Nanobody swaps against a DUF2202 protein

The target is a DUF2202 domain-containing protein from Thermococcaceae.

Target sequence: MDMVLQLIEKYNLTDPVEGKGIGEFSNPEIQALYNQLVARGEESEIEALKVGALIEEIDIKDLEEWLSKVDNEDIKIVFENLMEGSKNHLRAFTKVLANNYGVKYSPQVLSEEEYQSIVGN

Starting nanobody, numbered sequentially along its chain: QVQLQESGGGLVQAGGSLRLSCAASGTIVSRINMGWYRQAPGKERELVAGIYPGDIINYADSVKSRFTISRDNAKNTVYLQMNSLKPEDTAVYYCAAGTLLGLRWDYWGQGTQVTVSS

Modelled complex:
């Protein structure tokens, strides 16, 4: 399922370990969080979309912090592109929740103002 | 600036209960990683419990079913309810906060002593 693959990709950026299999992490705390998020997302499509939205919120905040500290223009462009991709995913997940399931997602990491600036476009 | 203040430690008999509190300022406890660590004399600091955005909770195996982490968003406070305390739970307990998924604990409280007598 696309959600499980997205979780693996997000956590690999956080715990990059060469030679590990899909969903294996060297940090046991990250491994425990990953396992809980996968389990929650497998309960239903609604929960999968909520987990996806949560992960995108976290990624956006992490990238904002990295962008505030990066001096290299080429790296800055990569992070900006990654952040725009995460914003697009957040918009897509929350739109599907609203349109297909009548569920209004509430931000759990982003401030309400930041969230509305992203999804209200 | 993030500041964390623990309270609720003390001396308790084995089998007893304590509730630790961590009052936070400079952040919103529901929007970052919050956790409790402990360090006994001569041992490394270890994670006891974490509470993360989305109400995701992680416990060390040694405290599962006995300890409960929770938060009160109105008071911007995280709690650790410790039941069925054992002498091996004796340690300094630290509140910690971080902004990344489990990788970095940037902010630490001063610690509160918990002593469990046999």
């Amino acid at each position: 399922m696309d959600m499980v693959l997205q979780l693996i990709e997000k956590y690999n950026l956080t715990d990059p370990v060469e030679g590990k299999g899909i969903g294996e992490f060297s940090n046991p705390e990250i491994q425990a969080l990953y396992n809980q998020l996968v389990a929650r997302g497998e309960e239903s499509e609604i929960e999968a979309l909520k987990v996806g939205a949560l992960i995108e919120e976290i990624d956006i905040k992490d990238l904002e912090e990295w962008l505030s500290k990066v001096d290299n223009e080429d790296i800055k462009i990569v992070f900006e592109n990654l952040m725009e991709g995460s914003k697009n995913h957040l918009r897509a997940f929350t739109k599907v929740l609203a349109n297909n399931y009548g569920v209004k997602y509430s931000p759990q990491v982003l401030s309400e103002e930041e969230y509305q600036s992203i999804v209200g476009n | 600036q993030v500041q964390l203040q623990e309270s609720g430690g003390g001396l308790v008999q084995a089998g007893g209960s304590l509730r630790l509190s961590c009052a936070a300022s400079g952040t919103i406890v529901s929007r970052i990683n919050m956790g409790w660590y402990r360090q006994a004399p001569g041992k490394e600091r270890e994670l006891v419990a974490g509470i993360y955005p989305g109400d995701i909770i992680n416990y060390a195996d040694s405290v599962k079913s006995r300890f409960t982490i929770s938060r009160d968003n109105a008071k911007n406070t995280v709690y650790l309810q410790m039941n069925s305390l054992k002498p091996e739970d004796t340690a300094v307990y630290y509140c910690a906060a971080g902004t990344l998924l489990g990788l970095r604990w940037d902010y630490w409280g001063q610690g509160t002593q918990v002593t469990v007598s046999s």

All structures and binding effects here are model predictions, so experiments might show something different.

Round 1. Q: What happens when the binder swaps Arg31 to Asn in CDR1 and Ile57 to Lys in CDR2? Arg31 rests against target Val109, and the Ile57 backbone hydrogen-bonds to target Gln36. A: Predicted binding is reduced, and the starting sequence remains the working design. No reliable bound structure emerges, but the shorter Asn may fail to reach the loop carrying Val109.

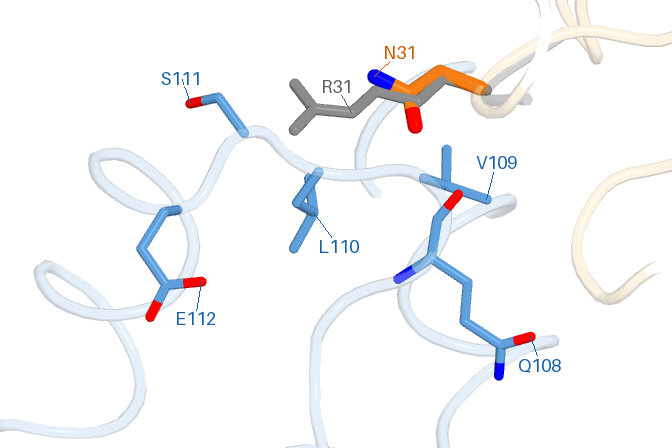
Arg31 to Asn, overlaid on the earlier pose, with the old side chain gray, the new one orange and target Gln108 through Glu112 blue. In every panel, a dashed line is a polar contact in that particular model; the discussion ignores those that don't recur across predictions.

Round 2. Q: What about Leu100 to Lys and Trp105 to Asn, both in CDR3? Leu100 touches target Asp62, while Trp105 lies against target Glu29 and hydrogen-bonds to it. A: The pair is computed to be unfavorable. Its placement is uncertain, though losing the broad Trp ring beside Glu29 could contribute.

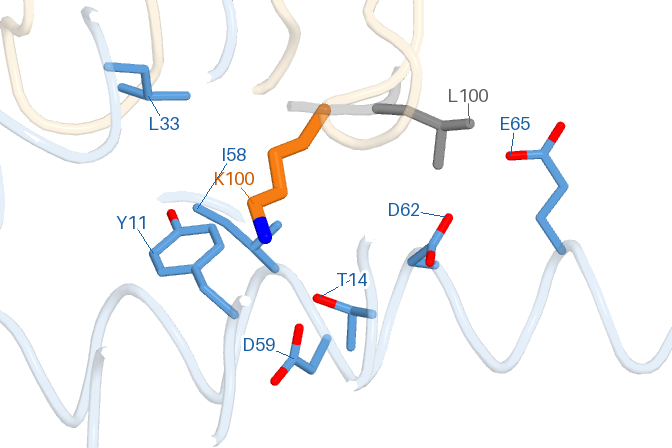
Leu100 to Lys, with target Ile58, Asp59, Asp62 and Glu65.

Round 3. Q: How do Arg31 to Lys and Ile57 to Thr fare, where the old residues meet target Val109 and Gln36, respectively? A: They score far below the working design, with no dependable pose. Lys keeps the positive charge, so charge alone may not suffice at position 31, although Thr57 could also be responsible.

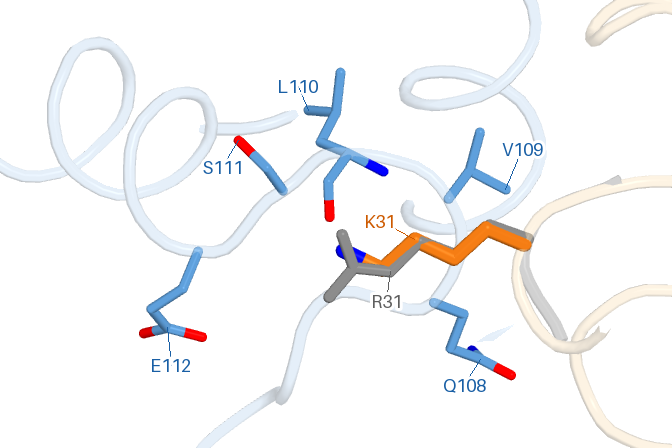
Arg31 to Lys, overlaid on the earlier pose beside target Gln108 through Glu112.

Round 4. Q: What if Arg31 to Asn comes with Leu100 to Phe, changing the side chains that touch target Val109 and Asp62? A: The predicted effect is negative, and the new contacts are unresolved. Asn31 has now appeared in two losing pairs, which casts suspicion on it without clearing the bulky Phe.

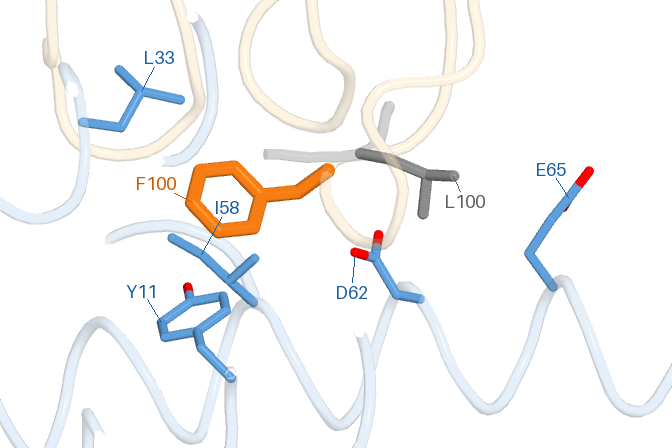
Leu100 to Phe, with target Leu33, Ile58 and Asp62.

Round 5. Q: What follows from Ser30 to Gly in CDR1 plus Ile57 to Leu? Ser30 only grazes target Gln108, and Ile57 bonds through its backbone to target Gln36. A: The combination is expected to hurt. The binder finds no clear placement. Gly may loosen CDR1, whereas Leu should still be able to offer the same backbone bond.

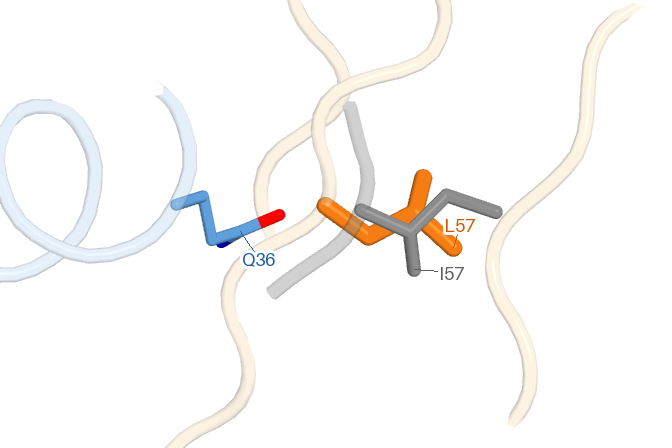
Ile57 to Leu, beside target Gln36.

Round 6. Q: How about Ile56 to Leu in CDR2 and Leu101 to Phe in CDR3? Ile56 sits against target Leu33, Gln36 and Leu37, and Leu101 against target Tyr11 and Ile58. A: Predicted binding is improved, and both swaps enter the working design. Leu56 keeps the same partners. Phe101 leaves Tyr11, stays on Ile58 and adds a backbone hydrogen bond to target Asp62, while binder Tyr52 gains contact with target Glu29. A closer fit to the helices' hydrophobic residues may explain the gain, though neither swap can be credited alone.

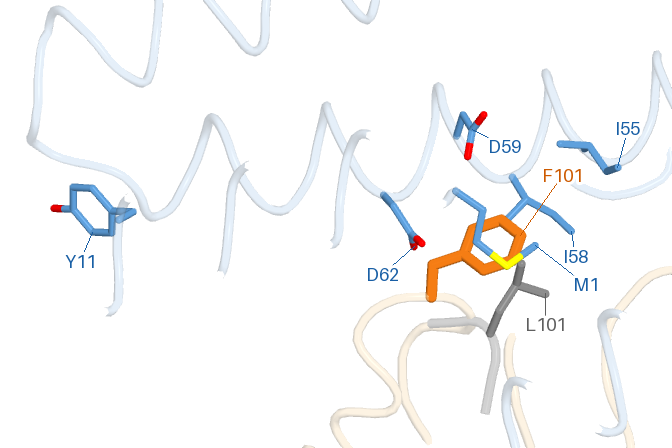
Leu101 to Phe, with target Tyr11, Ile58 and Asp62.

Round 7. Q: What comes of Leu56 to Ile with Phe101 to Arg? Leu56 covers target Leu33, Gln36 and Leu37, while Phe101 touches target Ile58 and bonds through its backbone to Asp62. A: The predicted effect is strongly negative, and no trustworthy pose results. Since Ile56 merely restores the starting residue, Arg is the likelier cause, perhaps because its broad charged tip fits poorly near Ile58.

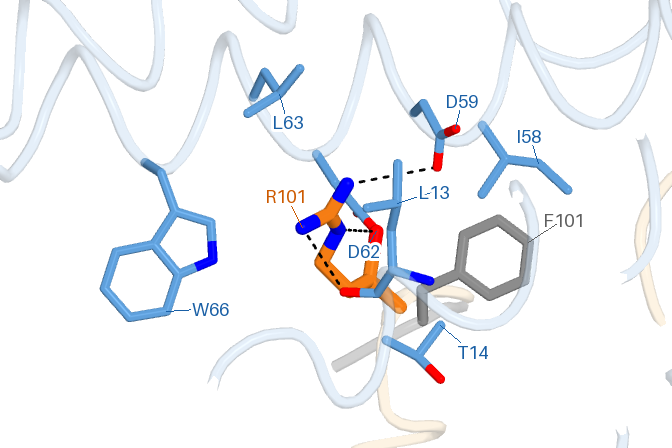
Phe101 to Arg, with target Ile58, Asp59 and Asp62.

Round 8. Q: Where do Gly54 to Leu in CDR2 and Leu103 to Tyr in CDR3 lead? The Gly54 backbone hydrogen-bonds to target Arg40, and Leu103 leans on target Glu29 and Ile30. A: The variant is computed to be highly unfavorable. Its contacts cannot be established, but both swaps add bulk, which could distort the CDR2 turn or crowd Ile30.

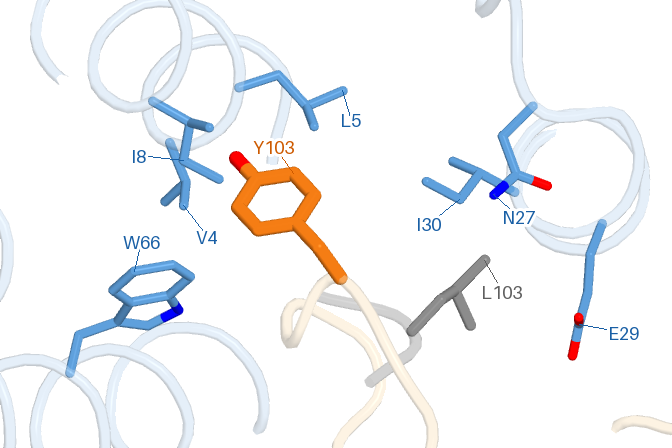
Leu103 to Tyr, overlaid on the earlier pose near target Glu29, Ile30 and Trp66.

Round 9. Q: What is the effect of Arg31 to Lys with Tyr52 to His in CDR2? Arg31 now touches target Val109 and Ser111. Tyr52 hydrogen-bonds to target Glu29 and lies across it and Leu33. A: Predicted binding is sharply reduced, leaving the bound arrangement in doubt. The smaller His may not span both of Tyr's partners, and Lys lacks the flat guanidinium group of Arg.

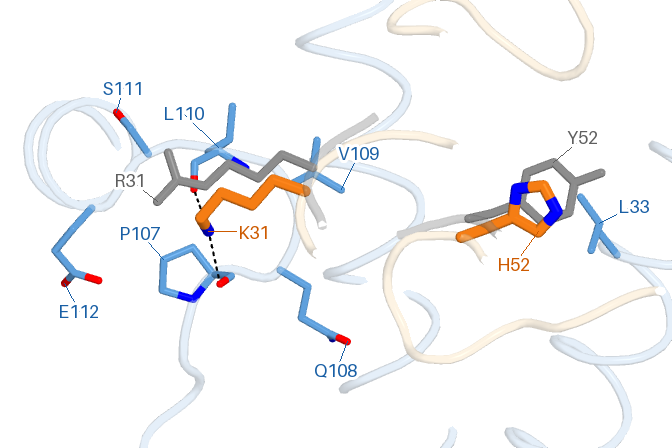
Arg31 to Lys and Tyr52 to His, with target Leu33, Val109 and Ser111.

Round 10. Q: How do Asn58 to His in CDR2 and Phe101 to Lys compare with the working design? Asn58 brushes target Glu29 and Ala32, while Phe101 engages target Ile58 and Asp62. A: Predicted binding is essentially unchanged, and neither swap is kept. His58 settles against Glu29 and Ala32. Lys101 touches Asp62 and forms a salt bridge with target Asp59. These gains plausibly offset the lost ring contact with Ile58.

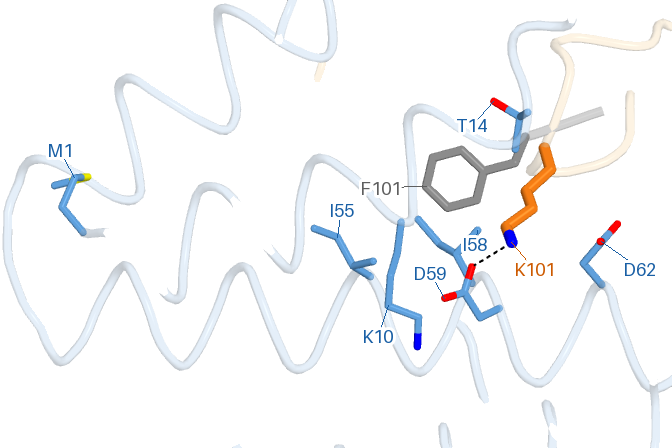
Phe101 to Lys, with target Ile58, Asp59 and Asp62.

Round 11. Q: What about Tyr52 to Ile with Asp106 to Trp in CDR3? Tyr52 contacts target Glu29 and Leu33, and Asp106 sits near the like-charged target Glu65. A: The pair is expected to hurt greatly, and its position on the target is unsettled. Any relief of charge repulsion seems outweighed by losing Tyr's ring and hydroxyl, by adding a large Trp, or by both.

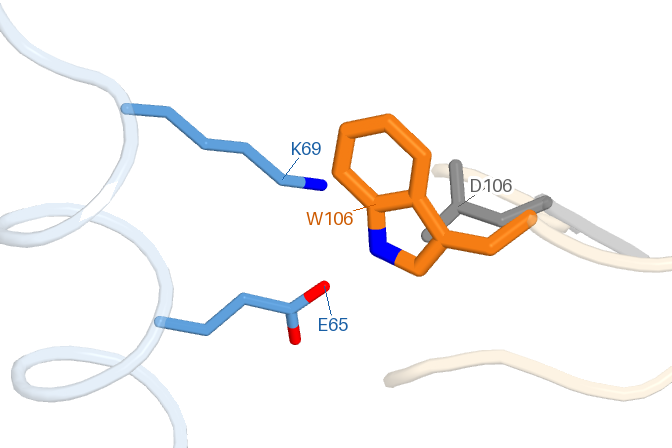
Asp106 to Trp, overlaid on the earlier pose near target Glu65 and Lys69.

Round 12. Q: What results from Arg31 to Ser and Tyr52 to Leu? Arg31 reaches target Val109 and Ser111, while Tyr52 spans target Glu29 and Leu33. A: This design scores far below the working one and yields no convincing complex. Ser is much shorter than Arg, and the Leu side chain cannot hydrogen-bond, so separate parts of the interface may suffer together.

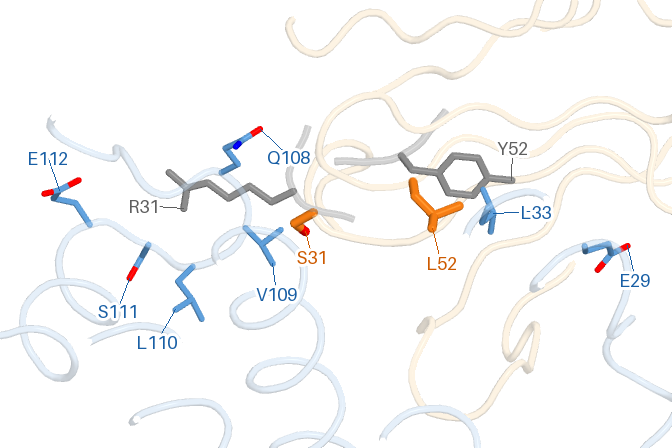
Arg31 to Ser and Tyr52 to Leu, with target Glu29, Leu33, Val109 and Ser111.

Round 13. Q: And Tyr52 to Trp with Asn58 to His? Tyr52 rests on target Leu33 and hydrogen-bonds to Glu29, while Asn58 skims target Glu29 and Ala32. A: The predicted effect is negative. Trp52 still covers Glu29 and Leu33 but lacks the hydrogen bond. His58 meets Ala32, and binder Arg31 gains a hydrogen bond to the backbone of target Leu110. The drop despite these contacts suggests that the Tyr hydroxyl matters.

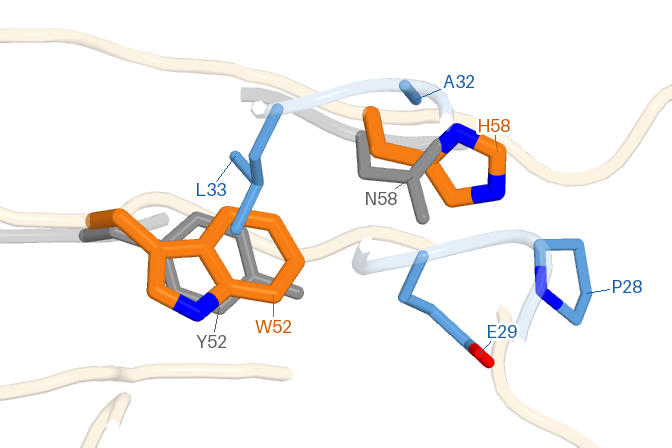
Tyr52 to Trp and Asn58 to His, with target Glu29, Ala32 and Leu33.

Round 14. Q: How does the binder respond to Leu56 to Ala and Leu100 to Ile? Leu56 lies on target Leu33, Gln36 and Leu37, and Leu100 now touches target Ile58. A: Predicted binding is greatly reduced, with no firm pose to inspect. Ala probably leaves the target's leucines poorly covered, and the branch near Ile's backbone may also disturb CDR3.

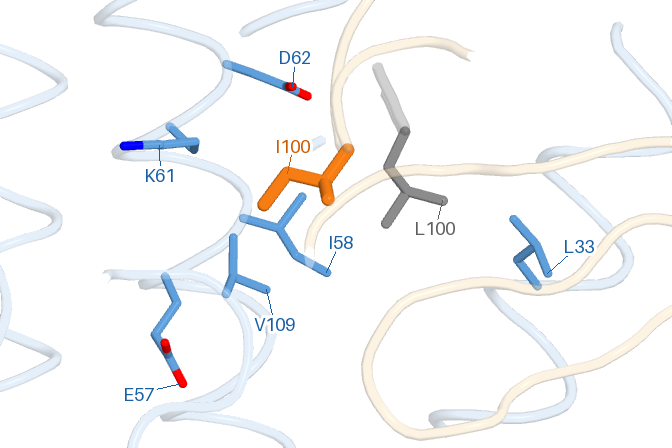
Leu100 to Ile, overlaid on the earlier pose near target Ile58, Lys61 and Asp62.

Round 15. Q: What do Leu100 to Thr and Gly102 to Leu do in CDR3? Leu100 contacts target Ile58, and Gly102 scarcely reaches target Asp62. A: They are computed to be favorable and join the working design. Thr100 rests against target Glu65, and Leu102 lightly touches target Ile30. Binder Phe101 gains contact with target Leu33, and binder Arg31 hydrogen-bonds to the target's Leu110 backbone. The shifted partners suggest that CDR3 resettles, with the small, polar Thr suiting an acidic surface, but the two contributions cannot be separated.

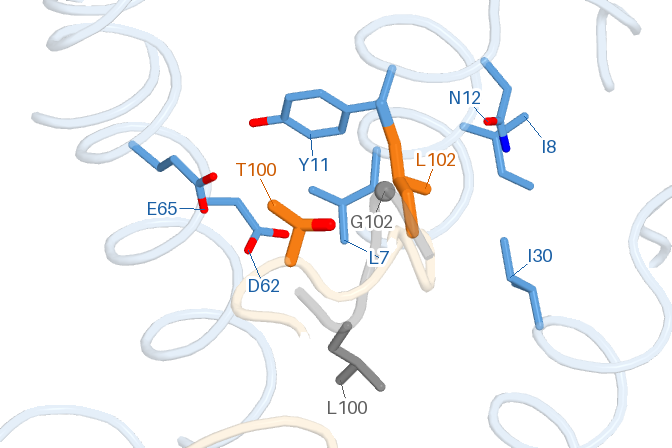
Leu100 to Thr and Gly102 to Leu, with target Ile30, Asp62 and Glu65.

Round 16. Q: What happens with Ile57 to Leu and Trp105 to Arg? Ile57 has its backbone bond to target Gln36, while Trp105 by now lacks a consistent partner. A: The swaps are expected to help, and both are carried forward. Leu57 preserves the bond, Arg105 forms a salt bridge with target Glu29, and binder Gly54 adds a backbone hydrogen bond to target Gln108. Trading an idle ring for a complementary charge is a plausible reason, though Leu57 may contribute.

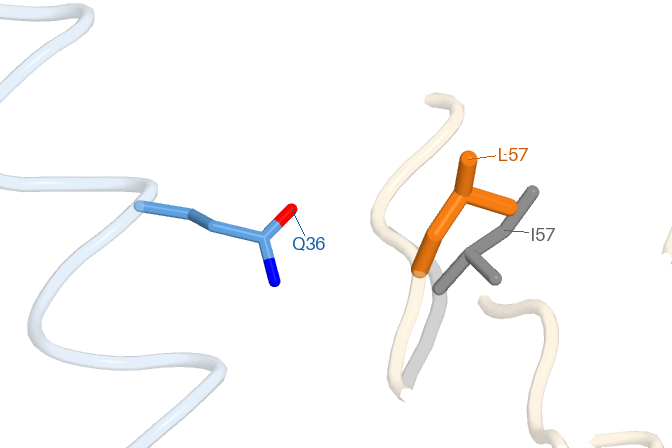
Ile57 to Leu, next to target Gln36.

Round 17. Q: How do Pro53 to Leu and Gly54 to Asp fare in CDR2? Pro53 touches target Val109, and the Gly54 backbone bonds to target Arg40 and Gln108. A: They score far below the working design, and the binder cannot be placed reliably. Pro restrains the backbone and Gly permits unusual angles, so replacing them may undo the turn that presents those bonds.

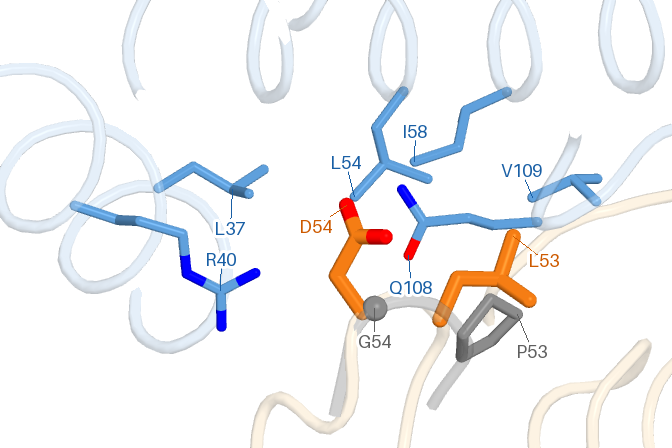
Pro53 to Leu and Gly54 to Asp, overlaid on the earlier pose near target Arg40, Gln108 and Val109.

The best design overall comes from round 16: QVQLQESGGGLVQAGGSLRLSCAASGTIVSRINMGWYRQAPGKERELVAGIYPGDLLNYADSVKSRFTISRDNAKNTVYLQMNSLKPEDTAVYYCAAGTTFLLRRDYWGQGTQVTVSS

It carries Ile56 to Leu, Ile57 to Leu, Leu100 to Thr, Leu101 to Phe, Gly102 to Leu and Trp105 to Arg. Its predicted binding is greatly improved over the start, with moderate confidence in the modelled interface.

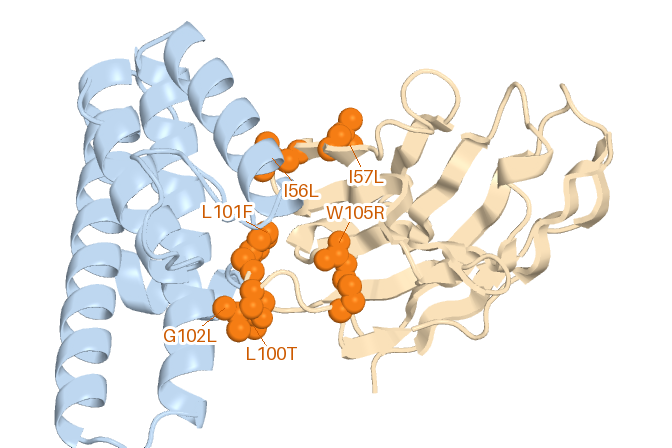
The whole final complex, with the target pale blue, the binder pale orange and side chains that differ from the start as orange spheres.

In CDR1 and CDR2, the predictions favor a long hydrogen-bond donor, Arg31, reaching the backbone of target Pro107 and Leu110, and a hydroxyl-bearing ring, Tyr52, against target Glu29 and Leu33. They also favor the Pro53 and Gly54 turn, and a sizeable aliphatic residue, Leu56, over target Leu33 and Leu37. Binder position 57 holds target Gln36 through its backbone.

In CDR3, they favor small, polar Thr100 beside target Glu65, followed by a hydrophobic stretch: Phe101 on target Ile58, Leu102 on target Trp66, and Leu103 on target Ile30 and Leu33. Positive Arg105 complements target Glu29.

Because all swaps come in pairs, the cautions are inferences. The predictions argue against replacing binder Arg31 or Tyr52, altering the turn at 53 and 54, or shrinking Leu56. Nor does the target's acidity justify positive charge everywhere: the pair containing Lys101 leaves predicted binding about level, while those containing Lys100 or Arg101 reduce it.